The target was a cupin domain-containing protein from Frisingicoccus sp., and the sequence used may represent a single domain of it.

Target sequence: MAVNIINWDELDWEPIREKMRKKCFNPSGCTIQIAEIEKGHTPGPHKHIYEQIAYILQGECDFYVDGYPYHMTPGTIMAIPPMSEHYIVATSDETVVNLDVFTPVRPEYKQGEIVRKIIKRPEDEE

Starting binder, a 64-residue minibinder: GKTYSAKAIEVAQAIYRQAVKKGLTPEEAMEVIRSLARSNDGEQAALYLDVLDIFEETFKGNNQ

Predicted structure:
Amino acid sequence: MAVNIINWDELDWEPIREKMRKKCFNPSGCTIQIAEIEKGHTPGPHKHIYEQIAYILQGECDFYVDGYPYHMTPGTIMAIPPMSEHYIVATSDETVVNLDVFTPVRPEYKQGEIVRKIIKRPEDEE
Amino acid sequence: GKTYSAKAIEVAQAIYRQAVKKGLTPEEAMEVIRSLARSNDGEQAALYLDVLDIFEETFKGNNQ
């Protein structure tokens, strides 16, 4: 059974909209997204069937869930219930790095092709 | 905006997990849900119509 392994730098960024971009990793049970959000981006309120974990790796933001702004700093983690309206608002001058986990898998969030090999994998050996 | 019962959300998630396991597209899953709504009446039909709305908000709307 092959291990699904990437380094984020092996994938290209996909723009979401101005000042927001993402990369996706799709194991079998969930979708993982890393996103970079710059201050001054346009907020995108939405809701969906997925439970979503939001984890802040860098920067600060207000994460709105059902109208309430949860202030998040690096190390803060939140589980957003399915069908709760939510959106992120970057509040720091430093780029916000947000890791999201969606369960179950989001088929519309495609994992991109490996465009730069960093990780040595068994299939690369003899 | 519209709110959904915990039951409707639970049923929607269960159907979606099955659809993913079986390799169905969201549109194929929505056809199954439409069939379930047509095959029922009263509160059960209303439940499946709510499940359908959840799928539409997830897969046909902006979900970024």

The site lay mainly on three target loops: His46 to Tyr50, Pro82 and Met83, and Pro104 to Tyr109. The starting binder faced them with its first and third helices and with residues near both ends of its chain. All structures and outcomes described here were computational predictions, and none was a laboratory measurement.

## Design 1: N63V/Q64H

The substitutions N63V/Q64H altered the binder's C-terminal tail, where Asn63 and Gln64 made backbone hydrogen bonds to target Tyr109 and His46, respectively. Predicted binding strength seemed level with that of the starting design, which remained the working design. Val63 found no lasting partner, while His64 rested against target Ile16. The loss of both hydrogen bonds at no evident cost suggested that the tail was a loose, adaptable part of the interface.

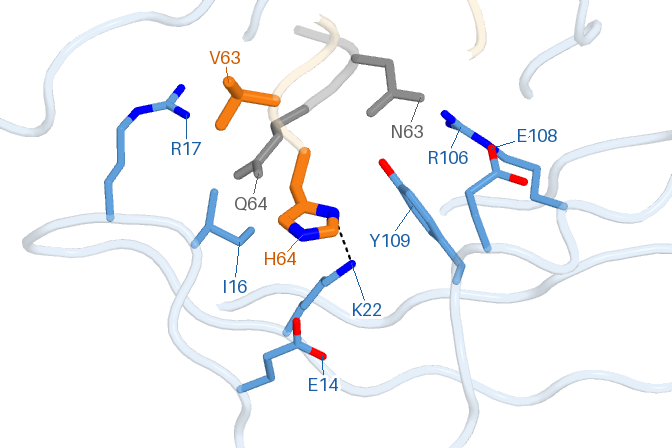
The N63V/Q64H substitutions near target Ile16, Arg17, Arg106 and Tyr109, with old side chains in gray, new ones in orange and target residues in blue. Only one of the repeated predictions is pictured each time, with dashes for its possible hydrogen bonds; the text follows the consensus of the predictions, so the two can differ.

## Design 2: P26F/E57K

In P26F/E57K, Pro26 of the binder's second helix had only grazed target Pro107, whereas Glu57 of the third helix had formed a salt bridge with target Lys47 and lain against Met83. Binding was predicted to deteriorate, and the pair was discarded. The variant could not be placed reliably on the target. A lysine at position 57 would have faced the like charge of Lys47, a plausible cause, although removing the proline could also have disturbed the binder.

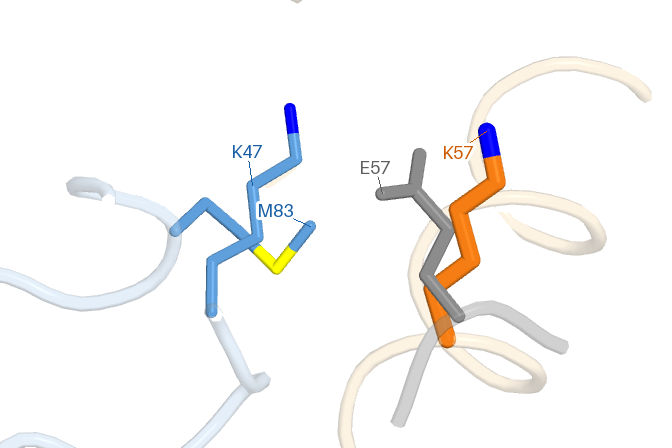
The E57K substitution beside target Lys47 and Met83, with the variant superimposed on the earlier design's pose.

## Design 3: A12Y/V20L

A12Y/V20L enlarged two side chains on the first helix, where Ala12 had touched target Ile49 and Val20 had touched Val105. The pair weakened the modelled interaction and was not kept. No dependable binding mode emerged. A tyrosine ring may have been too large for the space that alanine occupied against Ile49, but its effect could not be separated from that of the leucine.

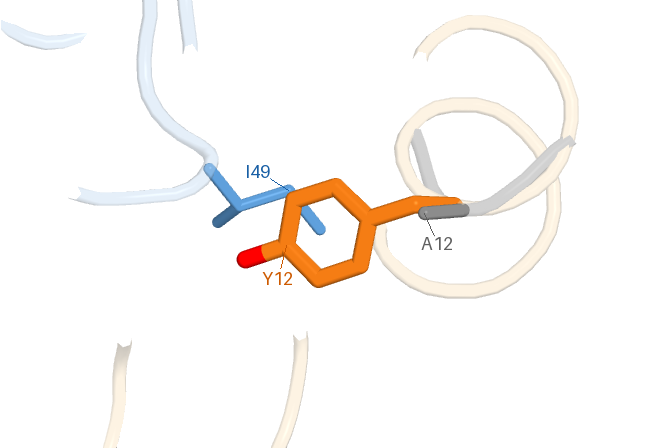
The A12Y substitution beside target Ile49, with the variant superimposed on the earlier design's pose.

## Design 4: Y16H

Y16H replaced a first-helix tyrosine that lay against target Ile49, Tyr50 and Pro104 and hydrogen bonded to the backbone of Val105. Carrying this substitution, the predicted complex appeared more stable, and the variant became the working design.

His16 kept the hydrogen bond and the contacts with Tyr50 and Pro104, but exchanged Ile49 for Pro107. Binder Val20 also reached Pro107, and Glu57 gained packing against Lys47. In return, binder Lys2 lost its backbone hydrogen bond to Lys47, Gln13 left Pro82, and Phe55 left Ile49. The smaller ring, still flat and able to hydrogen bond, may have let the helix settle more comfortably against the proline-rich loop.

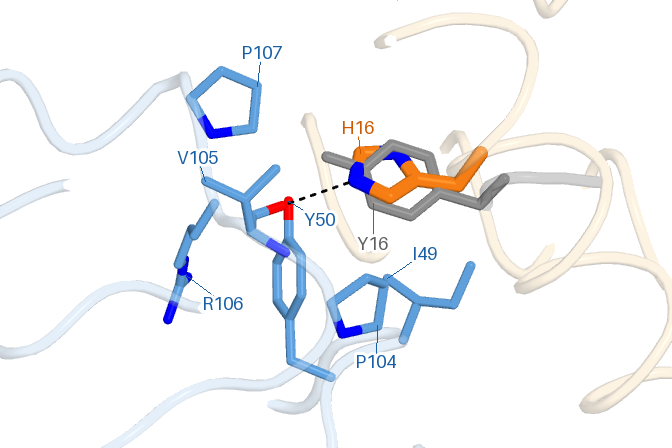
The Y16H substitution among target Ile49, Tyr50, Pro104, Val105 and Pro107.

## Design 5: K2Y

K2Y changed a residue in the binder's N-terminal loop that by then only brushed target Lys47. The substitution did not move predicted binding, and the working design stood. Tyr2 made no persistent contact with the target, so its ring probably had no surface to bury against.

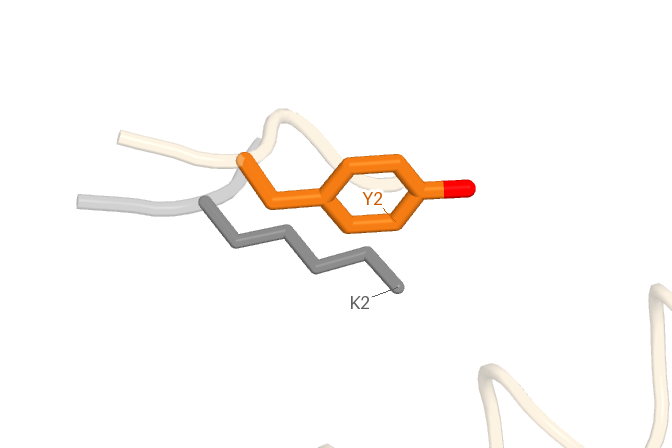
The K2Y substitution, with no target residue near enough to be drawn.

## Design 6: F59M

F59M affected the third helix, where Phe59 leaned against target Glu108 in the working design. With this substitution, binding was expected to be comparable, and it was not adopted. Met59 had no regular partner, and binder His16 and Val20 lost touch with Pro107 and Val105, respectively. Binder Asn62, however, formed hydrogen bonds to target Arg106 and Glu108 and also packed against the latter. These gains and losses may have balanced, and the aromatic ring appeared dispensable.

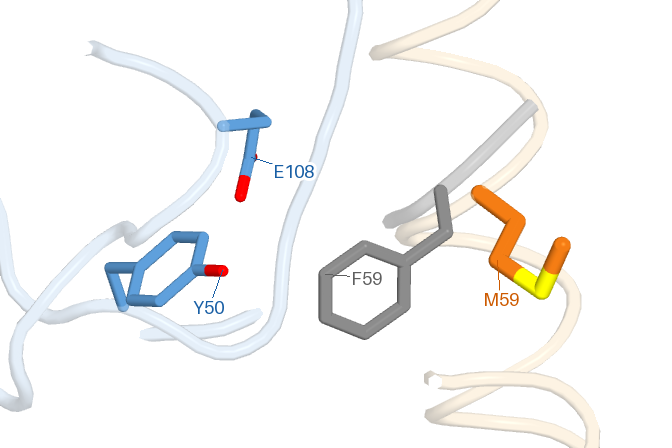
The F59M substitution near target Tyr50 and Glu108.

## Design 7: T58W

T58W replaced a third-helix threonine that nestled against target His48, Ile49 and Tyr50 and hydrogen bonded to the backbone of Ile49. Predicted binding strength was far lower than for the working design, and the substitution was rejected. The position of the binder became uncertain. Tryptophan lacks the threonine hydroxyl and is much bulkier, so it probably both removed the hydrogen bond and pushed the helix away from the loop.

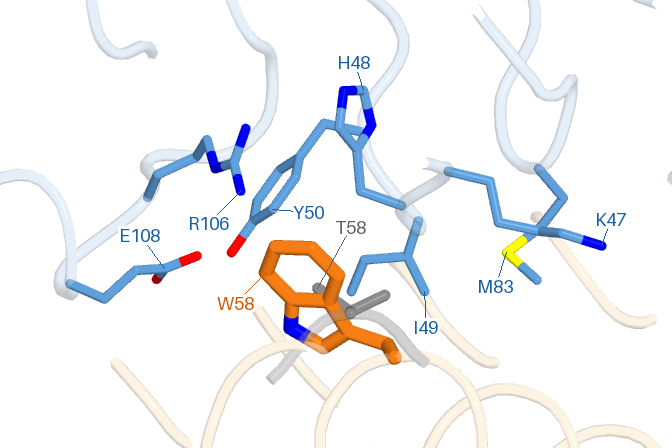
The T58W substitution beside target His48, Ile49 and Tyr50.

## Design 8: H16R

H16R revisited the first-helix histidine, which contacted target Tyr50, Pro104 and Pro107 and bonded to the backbone of Val105. For this variant, modelled binding deteriorated sharply, and histidine was retained. No credible arrangement of the complex was found. Both tyrosine and histidine had been accommodated here, which suggested that the site favored an aromatic ring. A long, flexible cation would have fitted these largely nonpolar neighbors poorly, and may also have been repelled by target Arg106.

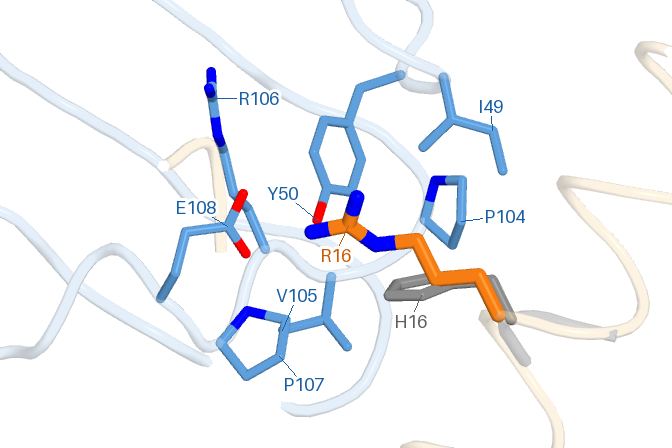
The H16R substitution near target Tyr50, Pro104, Val105, Arg106 and Pro107, with the variant superimposed on the earlier design's pose.

## Design 9: I9Q

I9Q put a polar side chain in place of a first-helix isoleucine that lay against target Pro82 and Met83. It greatly weakened the predicted interaction and was set aside. The model gave no trustworthy placement for the variant. Proline and methionine side chains offer an amide little to bond with, so glutamine probably gave up hydrophobic contact without compensation.

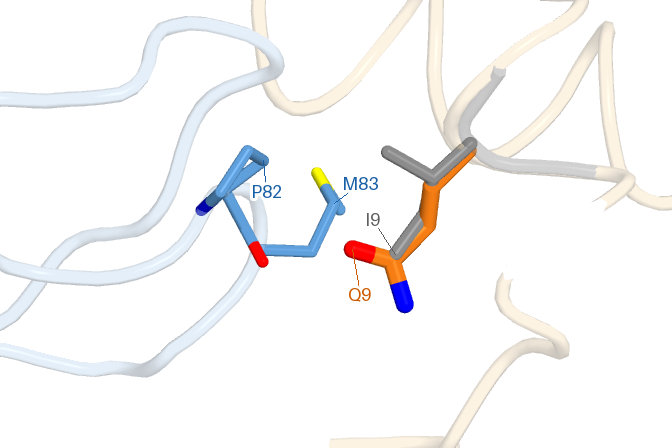
The I9Q substitution beside target Pro82 and Met83, with the variant superimposed on the earlier design's pose.

## Design 10: I54Q

I54Q made the same exchange on the third helix, where Ile54 contacted target Ile49 and Met83. The computed complex appeared far less stable, and the working design was unchanged. Again the binder had no well-defined position. Burying an amide between two hydrophobic side chains would have cost it its hydrogen bonds to water, which was the likely penalty.

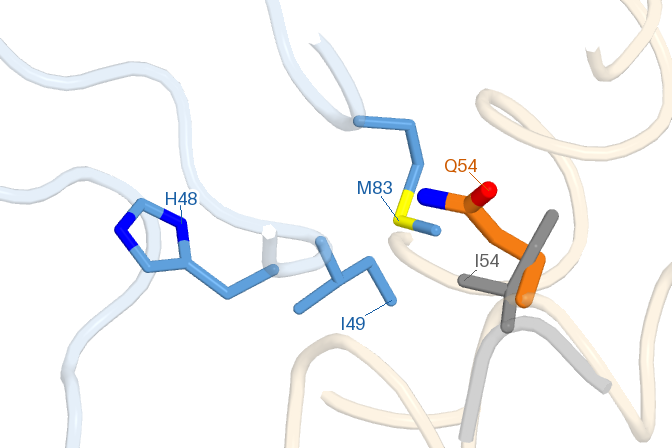
The I54Q substitution near target His48, Ile49 and Met83, with the variant superimposed on the earlier design's pose.

## Design 11: K2M

K2M returned to the N-terminal lysine and its glancing contact with target Lys47. It made no appreciable difference to predicted binding and was not carried forward. Met2 likewise only skimmed Lys47, and binder Ile9 lost its contact with Met83. Since lysine, tyrosine and methionine all performed similarly, position 2 appeared to lie outside the effective interface.

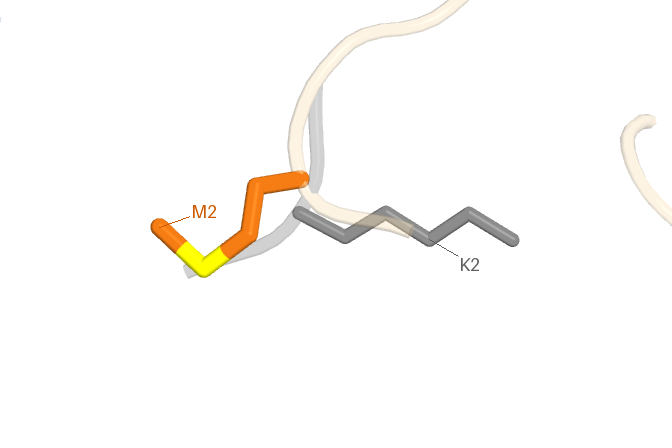
The K2M substitution, with no target residue within drawing range.

## Design 12: Q64M

Q64M altered the binder's last residue, which rested against target His46 in the working design. Binding was predicted to be comparable, so glutamine was kept. Met64 nevertheless reached target Ile16, Met20, Ala35 and Ile37, and its backbone hydrogen bonded to His46 and to the backbone of Gly44. These contacts did not explain the neutral result, although the cost of immobilizing a flexible terminus may have offset them.

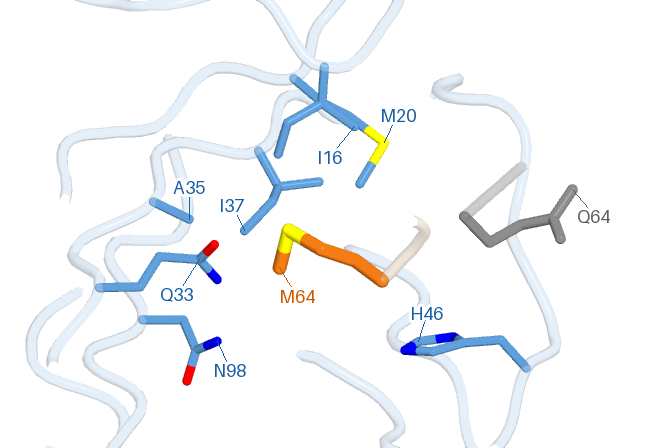
The Q64M substitution among target Ile16, Met20, Ala35, Ile37 and His46, with the old binder superimposed on the new pose.

## Design 13: I54M

I54M exchanged the branched third-helix side chain lying against target Ile49 and Met83 for an unbranched one. Predicted binding strength was far higher, and the variant became the working design.

Met54 itself contacted only Met83, but binder His16 and Phe55 regained Ile49. Binder Ala12 and Gln13 stopped packing against Ile49, and Ile9 left Met83. This redistribution did not by itself account for so large a gain. One possibility was that methionine, nonpolar like isoleucine but longer and more pliable, allowed the two helices to seat better around Ile49.

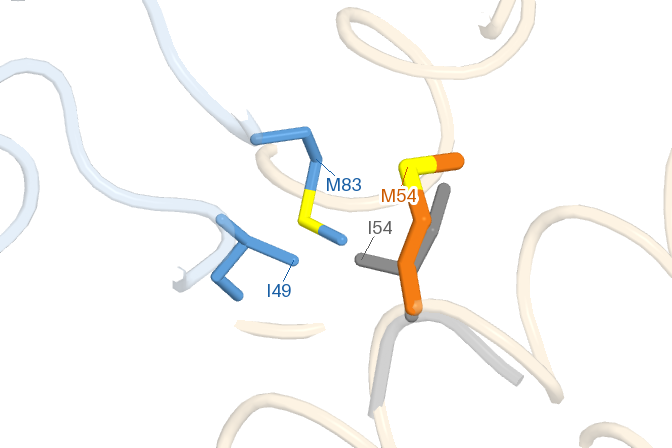
The I54M substitution beside target Ile49 and Met83.

## Design 14: M54V

M54V shortened the same side chain, then in contact with target Met83. Binding was computed to deteriorate severely, and methionine stayed. The variant could not be docked with any certainty. Hydrophobicity alone was apparently insufficient: valine was probably too short to fill a space that isoleucine had filled adequately and methionine better, while glutamine had the length but was too polar.

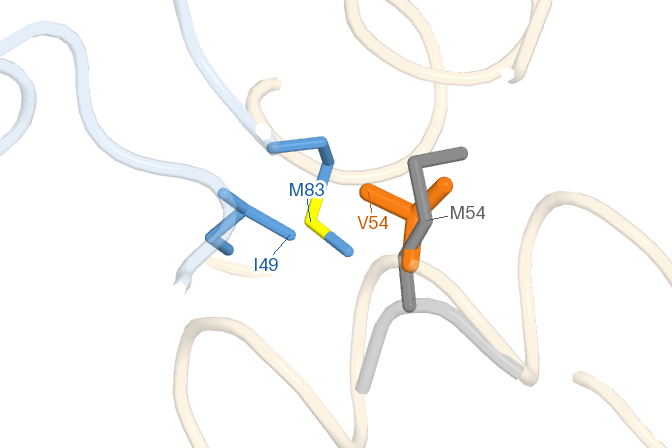
The M54V substitution beside target Ile49 and Met83, with the variant superimposed on the earlier design's pose.

## Design 15: N40K/N62D

N40K/N62D introduced charges at two binder loop positions, neither of which had a consistent contact with the target. The pair strengthened the predicted interaction and was taken into the working design.

Lys40 and Asp62 also made no sustained contact. Elsewhere, binder Met54 added target Ile49 to its partners, and Asn63 came to lie against His46 and hydrogen bond to the backbone of Lys47. The effect therefore seemed indirect, perhaps acting through the conformation of the tail or through longer-range electrostatics, and it could not be assigned to either substitution alone.

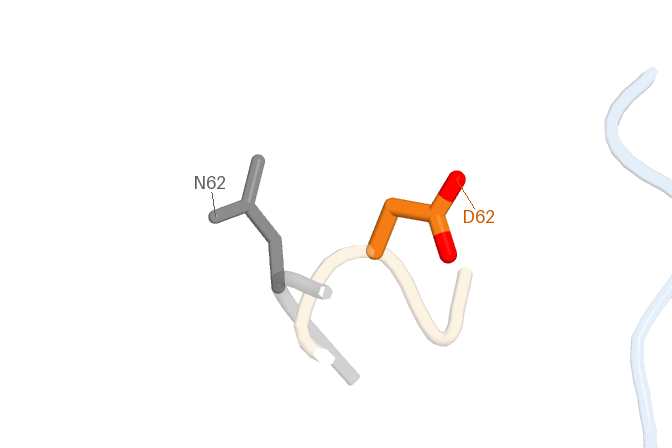
The N62D substitution, with no target residue close enough to appear.

## Design 16: Y4L/M54I

Y4L/M54I changed Tyr4 of the binder's N-terminal loop, which touched target Met83, and Met54, which touched both Ile49 and Met83. The modelled complex appeared much less stable, and neither substitution was kept.

Leu4 and Ile54 preserved those partners, but the surrounding contacts shifted. Binder Ala12 and Gln13 returned to Ile49, Phe55 left it, and His16 traded it for Pro107. This largely reversed the rearrangement seen with I54M, making the loss of methionine a likely contributor, although Y4L was never tested alone.

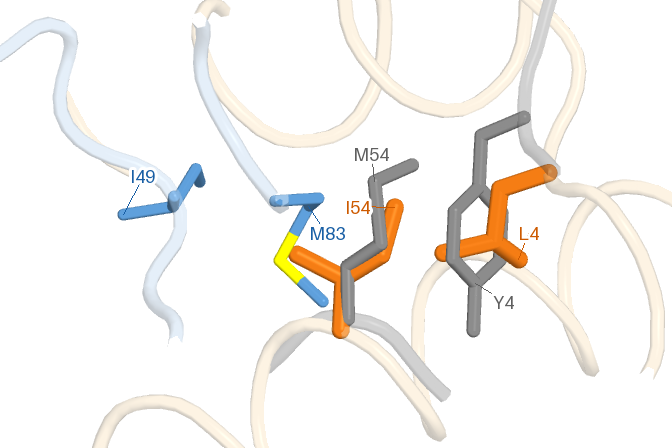
The Y4L/M54I substitutions near target Ile49 and Met83.

## The final design

The best design overall was design 15, which carried Y16H/N40K/I54M/N62D. It was predicted to bind far better than the starting design, with a confidently modelled interface.

Final sequence: GKTYSAKAIEVAQAIHRQAVKKGLTPEEAMEVIRSLARSKDGEQAALYLDVLDMFEETFKGDNQ

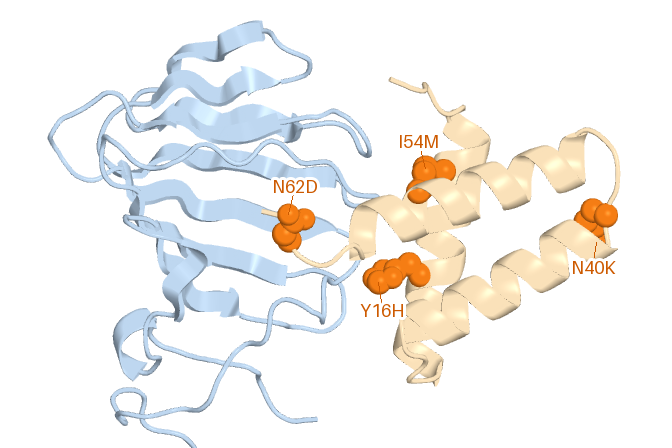
The whole final complex, with the target in pale blue, the binder in pale orange and the side chains that differ from the start as orange spheres.

The predictions favored a binder that closely surrounded target Ile49 and Met83 while also meeting the loop from Pro104 to Pro107. Binder position 54 needed a long, nonpolar side chain, with methionine clearly preferred to isoleucine, and position 9 favored hydrophobic isoleucine against Pro82. Position 16 suited an aromatic ring able to hydrogen bond to the backbone of target Val105, histidine more than tyrosine. Position 58 suited the small, hydroxyl-bearing threonine, which bonded to the backbone of target Ile49, as did binder Gln13. Glutamate at position 57 beside target Lys47, alanine at 12 and valine at 20 were prudent to keep, though the evidence came only from paired substitutions, as did the support for Lys40 and Asp62.

Positions 2, 59, 63 and 64 tolerated the replacements tried, and additional contacts at the tip of the tail brought no predicted benefit. The predictions most strongly disfavored polar glutamine at 9 or 54, a side chain as short as valine at 54, arginine at 16, and a bulky residue such as tryptophan at 58.